# Editing a nanobody against an archaeal molybdopterin dinucleotide-binding protein

A phenylalanine sits between two acidic residues on a loop of the target, a molybdopterin dinucleotide-binding domain-containing protein from Archaeoglobi. Nearby helices add isoleucine and methionine side chains to the site, and the binder is a nanobody. Every structure and every effect on binding described here is computed, not measured.

Target sequence: MFRLTKLLKFEAFIVVARHSEQEKAVIYLNPEFAKKTGIKEGDVVSVTKDERKVNFRVKILDTAPENGGLIPNSIFASYLTDFENFKSFKAYLEIAEGEESKAEDIIKIIMDRK

Starting nanobody: EVQLLESGGGEVQPGGSLRLSCAASGSTSNFDLSSWYRQAPGKQREWVSTILRSGQIIYAESVKGRFTISRDNAKNTLYLQMSSLRAEDTAVYYCARAALIRGSGGQWLSYWGQGTLVTVKP

Predicted starting complex, target first:
């Protein structure tokens, strides 16, 4: 099935919040945002903040921000916010091919700088 | 110039415990990311655990529940408490720490120690 959503980028408001899942790259989208964008549970999305990009597996959460979603406090959130203590930020989302990012991959990116 | 020095390696029987230390010198060390890696003979270097400046801790699945990463900021020292050691934990263990250069557009300074050998005897 062709999905036009795969061709688009969506601006989203992201909240970083405490959550039981802190080790996997999961983003919780508001159901209205998911419906509007066509992004579905189980999709992988690339979340871009400035020049930093992380792939997340999508889940749905009613209490997430209506115009975006929630990312658990994690290495993924820290990397996207350049290790500042931001509790919220704007980012761009697009459907990604492949699997969600692993914490090891993010750490390797940071440690492999010359 | 920052230098990292690991210590605490040695020989231990299966099921035993060791505590590794990594002292940082020459540093105004407010590291944003502090990690342990290991490299077994004939294998690629593998990530073990990380502690972030925020205090968030992440472990590789192979060591979760057996290893505990911690730090003492006053002593500028990173630790790895290893317990329930197995033969497959035999490796040279490396300390790696990184600091974000504020105002640089996202550049990092990263540092590696020279390693300390842990041998789990059969």
């Amino acid at each position: 099935m062709f999905r036009l959503t795969k061709l688009l980028k969506f601006e989203a408001f992201i909240v970083v919040a405490r959550h039981s899942e802190q080790e996997k790259a999961v983003i919780y989208l508001n159901p209205e945002f998911a419906k509007k964008t066509g992004i579905k549970e189980g999709d992988v999305v690339s979340v871009t903040k400035d020049e930093r990009k992380v792939n997340f597996r999508v889940k749905i959460l009613d209490t997430a921000p209506e115009n975006g979603g929630l990312i658990p406090n994690s290495i993924f959130a820290s990397y996207l916010t350049d290790f500042e203590n931001f509790k919220s930020f704007k980012a761009y989302l697009e459907i990604a091919e492949g699997e969600e990012s692993k914490a090891e991959d993010i750490i390797k990116i940071i440690m492999d700088r010359k | 110039e920052v230098q990292l020095l690991e210590s605490g390696g040695g020989e231990v029987q299966p099921g035993g415990s060791l505590r590794l230390s990594c002292a940082a010198s020459g540093s105004t060390s407010n590291f944003d990311l502090s990690s342990w890696y290991r490299q077994a003979p004939g294998k690629q270097r593998e990530w073990v655990s990380t502690i972030l400046r925020s205090g968030q801790i992440i472990y590789a699945e192979s060591v979760k529940g057996r290893f505990t990463i911690s730090r003492d900021n006053a002593k500028n020292t990173l630790y790895l408490q290893m317990s329930s050691l197995r033969a497959e934990d035999t490796a040279v263990y490396y300390c790696a720490r990184a600091a974000l250069i504020r105002g640089s557009g996202g550049q990092w300074l990263s540092y590696w120690g020279q390693g300390t050998l842990v041998t789990v005897k059969p």

Numbering is sequential along each chain and follows no antibody scheme. Each trial is compared with the working design, the best so far.

## Trial 1: R53E

The edit reverses the charge of binder Arg53, a CDR2 residue with no lasting target contact. It is predicted to be neutral and is not kept. Glutamate finds no partner either, which probably explains the indifference.

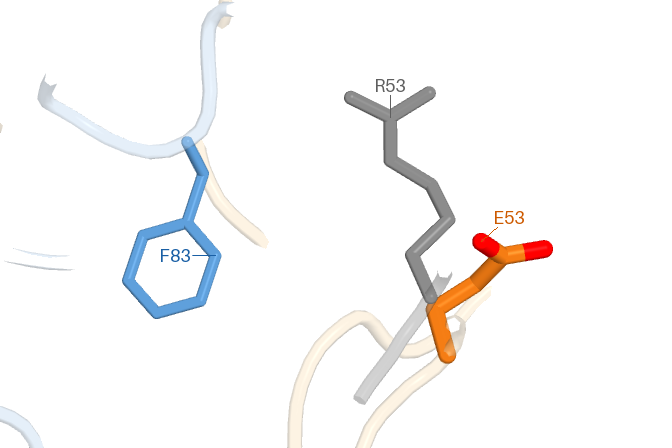
R53E near target Phe83, with the old side chain gray, the new one orange and target residues blue. Dashes in these pictures mark polar contacts in a single prediction; some don't hold up in repeat predictions, and the text doesn't count them.

## Trial 2: L33D/L100Y

Binder Leu33 in CDR1 rests on target Ile107, Ile110 and Met111, while Leu100 in CDR3 lies against target Asp82. Replacing them with aspartate and tyrosine is predicted to be strongly deleterious. No reliable complex emerges, so the new contacts are unknown. A carboxylate against a hydrophobic helix is a plausible cause, though the edits are not separated.

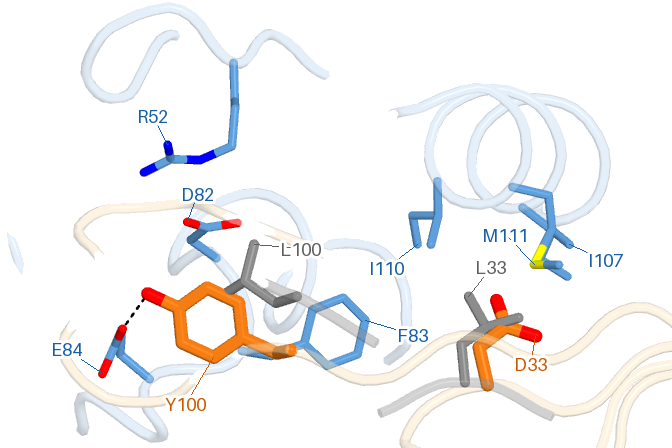
L33D/L100Y with target Asp82, Phe83, Ile107, Ile110 and Met111.

## Trial 3: L33R/S110K

Arginine replaces binder Leu33 on the same helical patch, and lysine replaces CDR3 Ser110, which grazes target Met111 and Arg113. The variant ranks far lower, and its placement is uncertain. Burying a charge at position 33 may again be the problem, although the lysine could contribute.

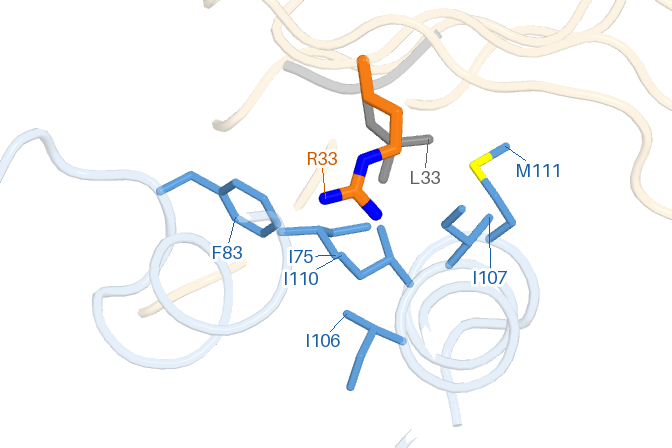
L33R with target Phe83, Ile107, Ile110 and Met111.

## Trial 4: Q56T/A96Y

Gln56 in CDR2 touches target Ser74 and hydrogen-bonds to its backbone; Ala96 in CDR3 only just reaches target Met111. With threonine and tyrosine in their places, the design ranks about level and is not adopted. Binder Thr56 keeps the contact without the hydrogen bond. Binder Tyr96 packs against Met111, while Leu33 loses target Ile107 and Met111, so gains and losses may cancel.

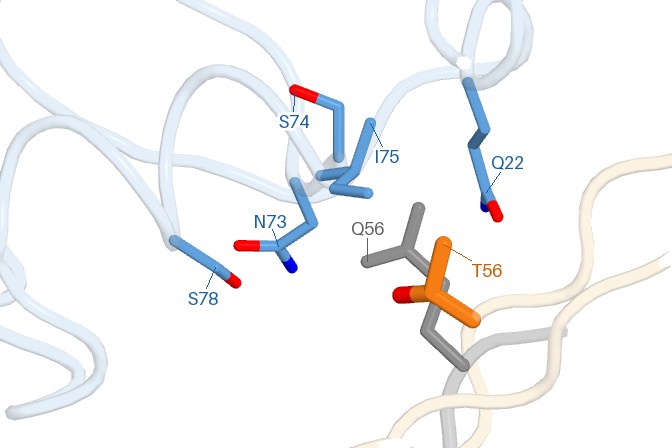
Q56T with target Asn73, Ser74 and Ile75.

## Trial 5: I58F/W108H

Ile58 in CDR2, which sits on target Ile75 and Ala103, becomes phenylalanine. Trp108 in CDR3, against target Phe83 and Ile110, becomes histidine. The pair is predicted to impair binding. Both new residues keep the old partners, and binder Asp32 gains contact with Phe83, so the contacts do not explain the decline.

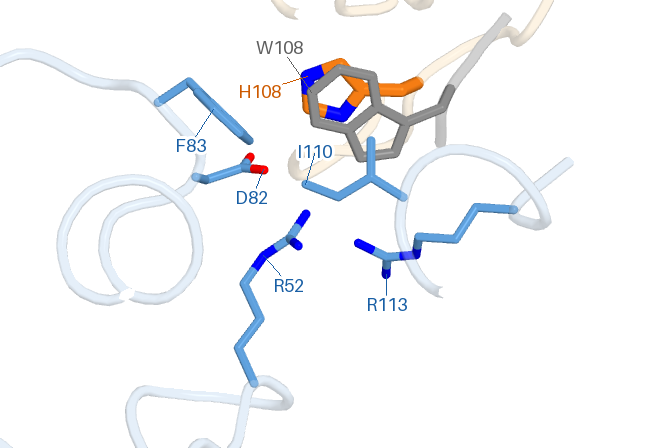
W108H with target Phe83, Ile110 and Arg113.

## Trial 6: R102P

Proline replaces Arg102 in CDR3, which forms a salt bridge with target Glu84. Predicted binding is essentially unchanged, and arginine stays. Proline makes no persistent contact, suggesting that the bridge adds little in this design, as is common for charge pairs exposed to water.

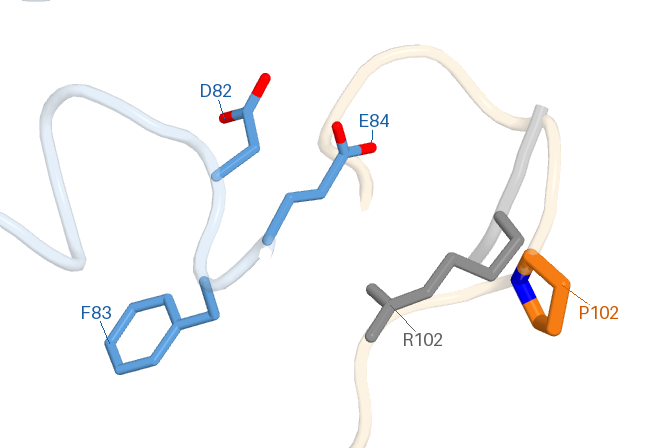
R102P with target Asp82, Phe83 and Glu84.

## Trial 7: I58L

Binder Ile58, on target Ile75 and Ala103, changes to its isomer leucine. The modelled interface holds steady, and the edit is set aside. Leucine reaches the same residues, so the exact branching seems unimportant here.

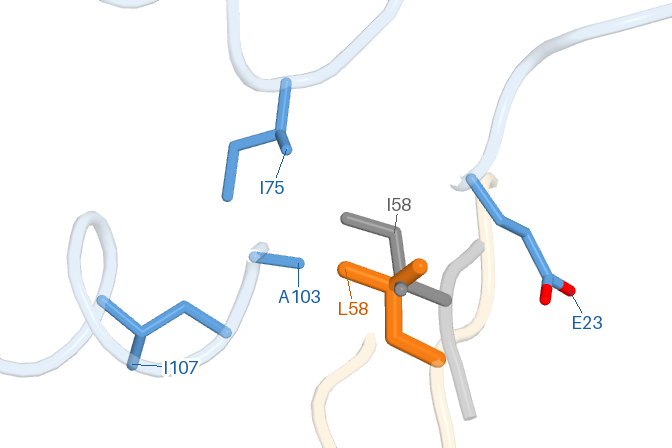
I58L with target Glu23, Ile75, Ala103 and Ile107.

## Trial 8: I58R/W108Y

Arginine takes the place of binder Ile58 beside target Ile75 and Ala103, and tyrosine that of binder Trp108 beside target Phe83 and Ile110. The result is a poorer predicted binder, with no dependable docked arrangement. Both edits bring polar groups to nonpolar partners, and either could be responsible.

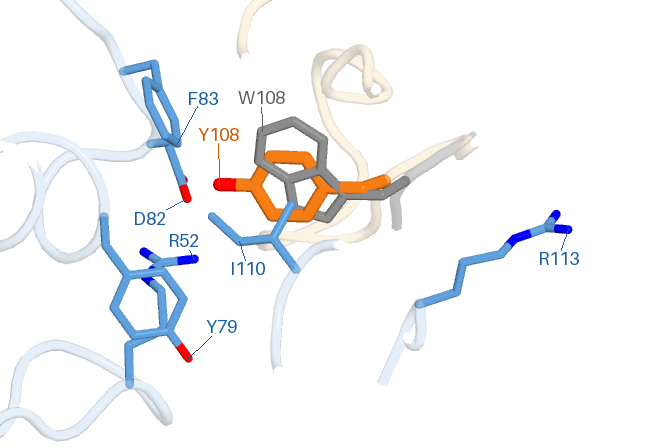
W108Y with target Tyr79, Phe83, Ile110 and Arg113.

## Trial 9: L33K

Binder Leu33, against target Ile107, Ile110 and Met111, becomes lysine with no accompanying edit. This is predicted to impair binding severely, and the nanobody cannot be placed with confidence. Changing this position is therefore enough for a large predicted loss, probably because lysine cannot reproduce leucine's compact, nonpolar fit.

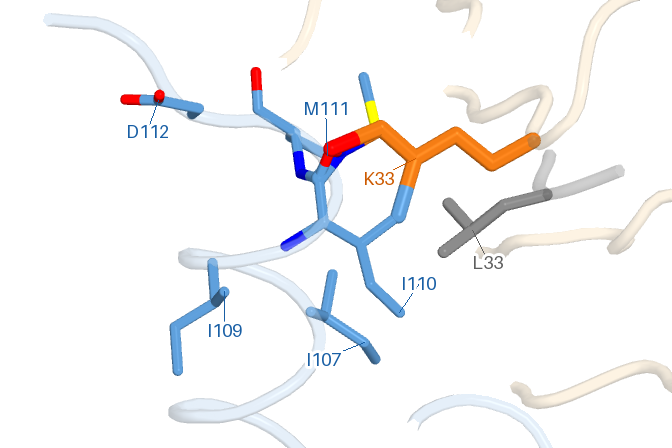
L33K with target Ile107, Ile110 and Met111.

## Trial 10: A98L

Ala98 in CDR3, which brushes target Ile110 and Met111, grows to leucine. The ranking hardly moves, and the starting sequence remains the working design. The new leucine settles against Met111, but binder Leu33 loses target Ile107, perhaps an even trade.

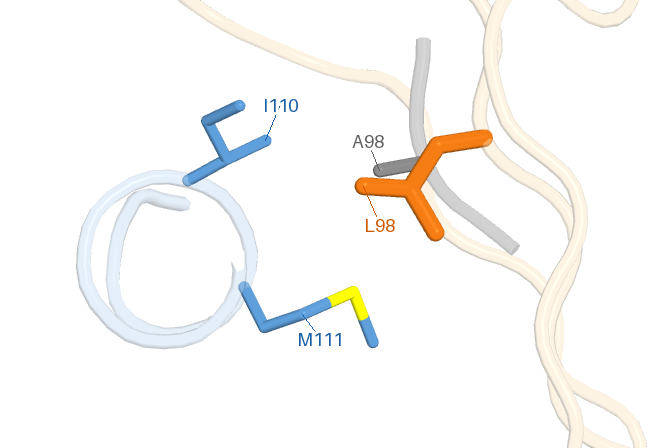
A98L with target Ile110 and Met111.

## Trial 11: W108F

Phenylalanine replaces binder Trp108 against target Phe83 and Ile110. The edit is predicted to be beneficial and enters the working design. Phe108 keeps both partners, and binder Ser110 gains a hydrogen bond to the backbone of target Met111. A smaller, wholly nonpolar ring may let CDR3 seat more closely.

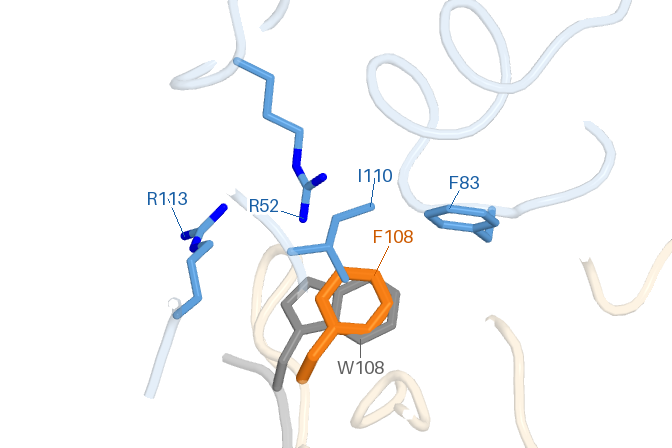
W108F with target Arg52, Phe83, Ile110 and Arg113.

## Trial 12: L33Y

Binder Leu33, now touching target Phe83, Ile107 and Ile110, becomes tyrosine. This is a far poorer predicted binder, and its contacts cannot be read reliably. Tyrosine is uncharged, so charge alone cannot account for the losses at this position. The site appears to need leucine's size and shape as well as its hydrophobicity.

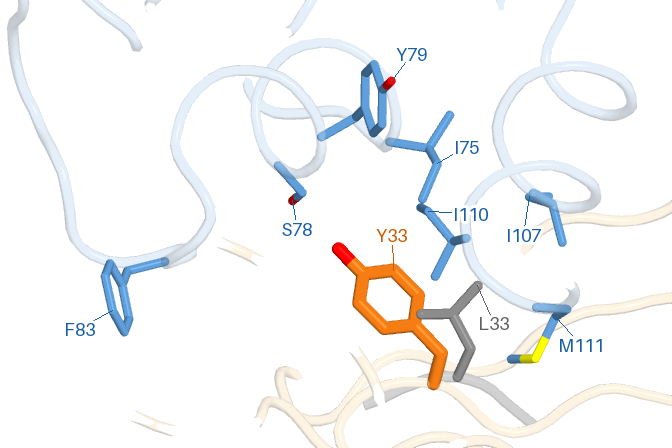
L33Y with target Tyr79, Phe83, Ile107 and Ile110.

## Trial 13: L52T/I58Y

In CDR2, Leu52 becomes threonine and Ile58 becomes tyrosine. Both old residues touch target Ile75, and Ile58 also meets target Ala103. The modelled interface improves, and both edits are carried forward.

The packing partners remain, while binder Tyr58 adds hydrogen bonds to the backbones of target Gln22 and Ile75. Binder Gln56 gains bonds to target Asn73 and the Ile75 backbone, although binder Ser110 loses its bond to target Met111. Tyrosine plausibly helps by combining a ring for packing with a hydroxyl for bonding, but its share cannot be separated from threonine's.

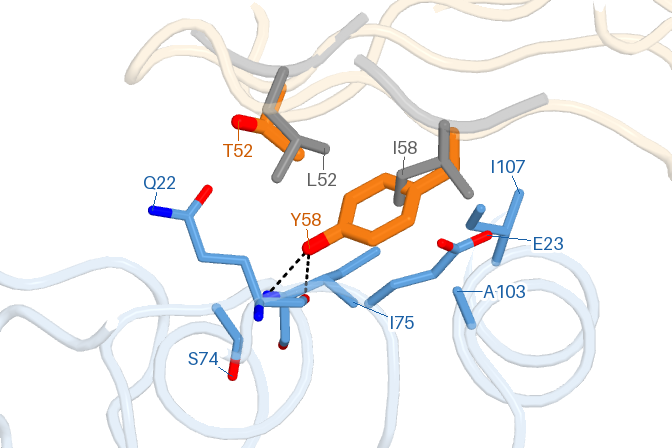
L52T/I58Y with target Gln22, Glu23, Ile75 and Ala103.

## Trial 14: D32H

Asp32 in CDR1, which leans on target Phe83, becomes histidine. The predicted effect is neutral, so aspartate stays. Histidine makes the same contact, suggesting that it does not depend on a negative charge.

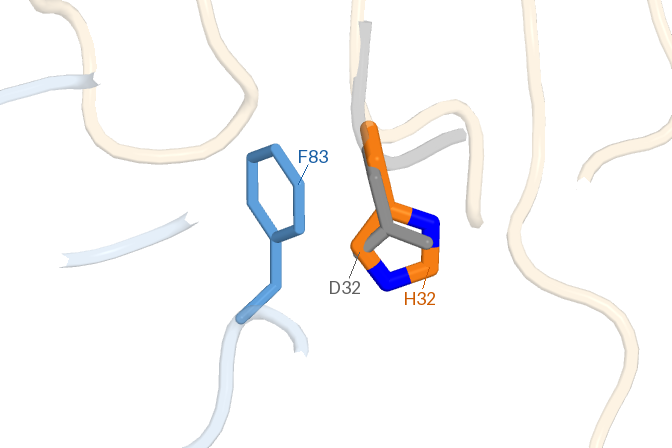
D32H with target Phe83.

## Trial 15: I101D

Aspartate replaces Ile101, a CDR3 residue with no stable target contact. The variant ranks higher and becomes the working design. Asp101 has no steady partner either, but other CDR3 residues gain some: Arg102 hydrogen-bonds to the backbone of target Asp82, Phe108 reaches target Tyr79, and Ser110 recovers its bond to the backbone of target Met111. The benefit looks indirect, perhaps because a water-facing aspartate favors a loop shape that fits the target.

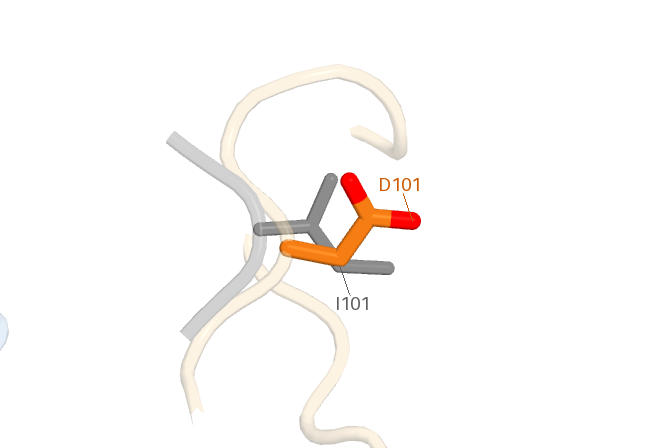
I101D, with no target residue near enough to be drawn.

## Trial 16: Q107I/F108I

Isoleucine replaces both binder Gln107, which has no regular partner, and binder Phe108, which contacts target Tyr79, Phe83 and Ile110. The modelled interface deteriorates. Ile108 meets target Arg113 instead of that hydrophobic group. Binder Leu33 loses Phe83, binder Thr52 loses target Ile75, and binder Gln56 shifts its backbone partner from Ile75 to target Asn73. A short, branched side chain may fail to fill the ring's space, though Q107I could also matter.

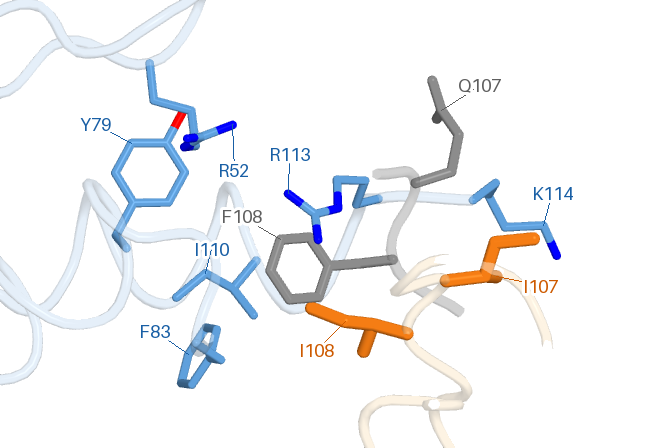
Q107I/F108I with target Tyr79, Phe83, Ile110 and Arg113.

## Trial 17: Q56S/Y58I

Binder Gln56, bonded to target Asn73 and the Ile75 backbone, shortens to serine. Binder Tyr58, bonded to the backbones of target Gln22 and Ile75, reverts to isoleucine. Together the edits are predicted to be deleterious. Serine only skims target Ser74 and Ile75, and isoleucine retains just the packing with target Ile75 and Ala103. The lost hydrogen bonds are the likely cost, with neither edit isolated.

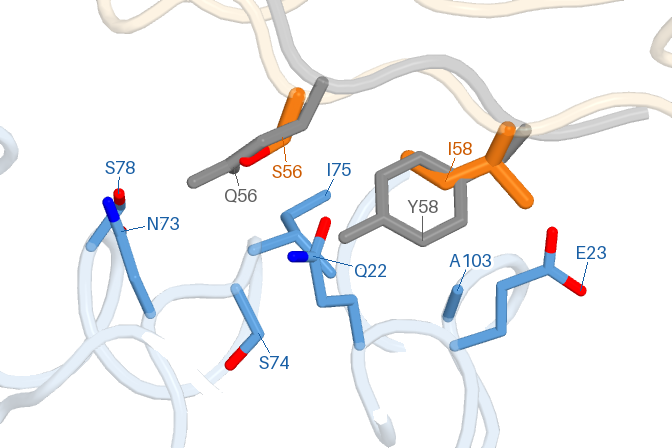
Q56S/Y58I with target Gln22, Asn73, Ser74, Ile75 and Ala103.

## Trial 18: T50I/R102N

Thr50 in CDR2, against target Ile107, becomes isoleucine. Binder Arg102, which engages target Glu84 and the Asp82 backbone, becomes asparagine. The design ranks far lower.

Asn102 holds neither partner. Ile50 extends to target Ile75 and Ala103, binder Tyr37 reaches Ile107, and binder Gln56 gains bonds to target Ser78 and the Ser74 backbone, yet binder Leu33 loses target Phe83. The neutral R102P trial points toward crowding by Ile50, but arginine has since acquired its bond to Asp82 and may now matter more.

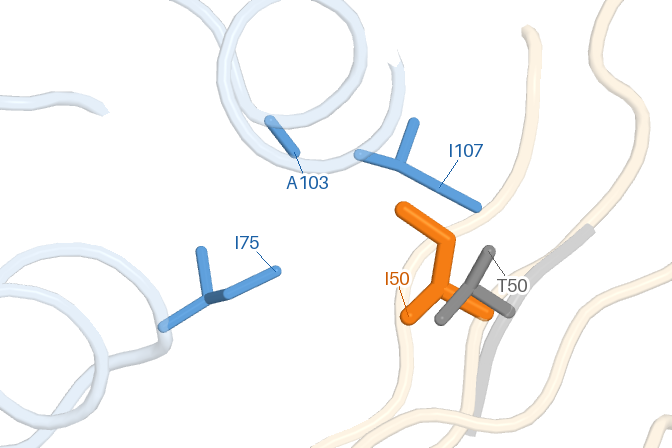
T50I with target Ile75, Ala103 and Ile107.

## Trial 19: F108M/Y111K

Methionine replaces binder Phe108 against target Tyr79, Phe83 and Ile110, and lysine replaces CDR3 Tyr111, which lightly touches target Met111. The pair is predicted to be neutral and is not retained.

Met108 keeps Phe83 and Ile110 and exchanges Tyr79 for target Arg113, while the lysine has no steady partner. Binder Arg102 bonds to the Phe83 backbone, the binder's Gly106 backbone bonds to Arg113, and binder Gln107 meets target Lys114. These gains may offset the packing that binder Leu33 and Thr52 lose.

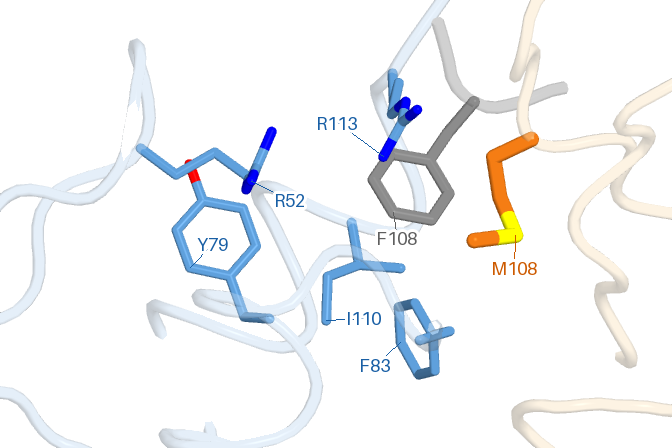
F108M with target Tyr79, Phe83, Ile110 and Arg113.

## Final design: L52T/I58Y/I101D/W108F

The best design overall is the one from trial 15. It ranks far higher than the start, and its interface is predicted with confidence.

Final nanobody: EVQLLESGGGEVQPGGSLRLSCAASGSTSNFDLSSWYRQAPGKQREWVSTITRSGQIYYAESVKGRFTISRDNAKNTLYLQMSSLRAEDTAVYYCARAALDRGSGGQFLSYWGQGTLVTVKP

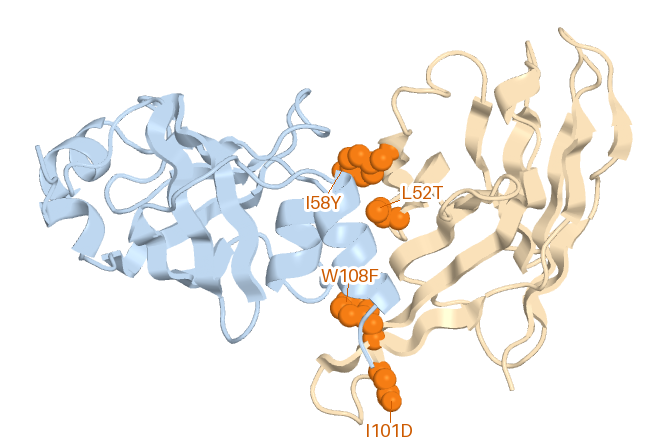
The final complex, with the target pale blue, the binder pale orange and side chains that differ from the start as orange spheres.

## What this target wants from a binder

The predictions favor a closely fitted hydrophobic center. Binder Leu33 covers target Phe83, Ile107 and Ile110, and every variant with a charged residue or tyrosine there ranks far lower. At binder position 108, phenylalanine is favored over tryptophan, and methionine appears tolerated alongside Y111K. Binder Trp47 and Thr50 add packing against target Ile107, as binder Trp112 does against target Met111.

Around that center, the models favor hydrogen bonds, especially to the target backbone. In CDR2, Gln56 and Tyr58, accompanied by Thr52, supply polar groups long enough to reach target Gln22, Asn73 and Ile75. In CDR3, Arg102 and Ser110 bond to target Asp82 and Met111, and aspartate is preferred to isoleucine at position 101 despite making no steady contact.

Above all, the predictions argue against replacing binder Leu33. On the weaker evidence of paired edits, they also disfavor histidine, tyrosine or isoleucine at 108, phenylalanine or arginine at 58, stripping the CDR2 hydrogen bonds, and enlarging Thr50 while removing Arg102. Extra bulk at 96 or 98 brings no predicted gain, possibly because it takes contacts away from Leu33.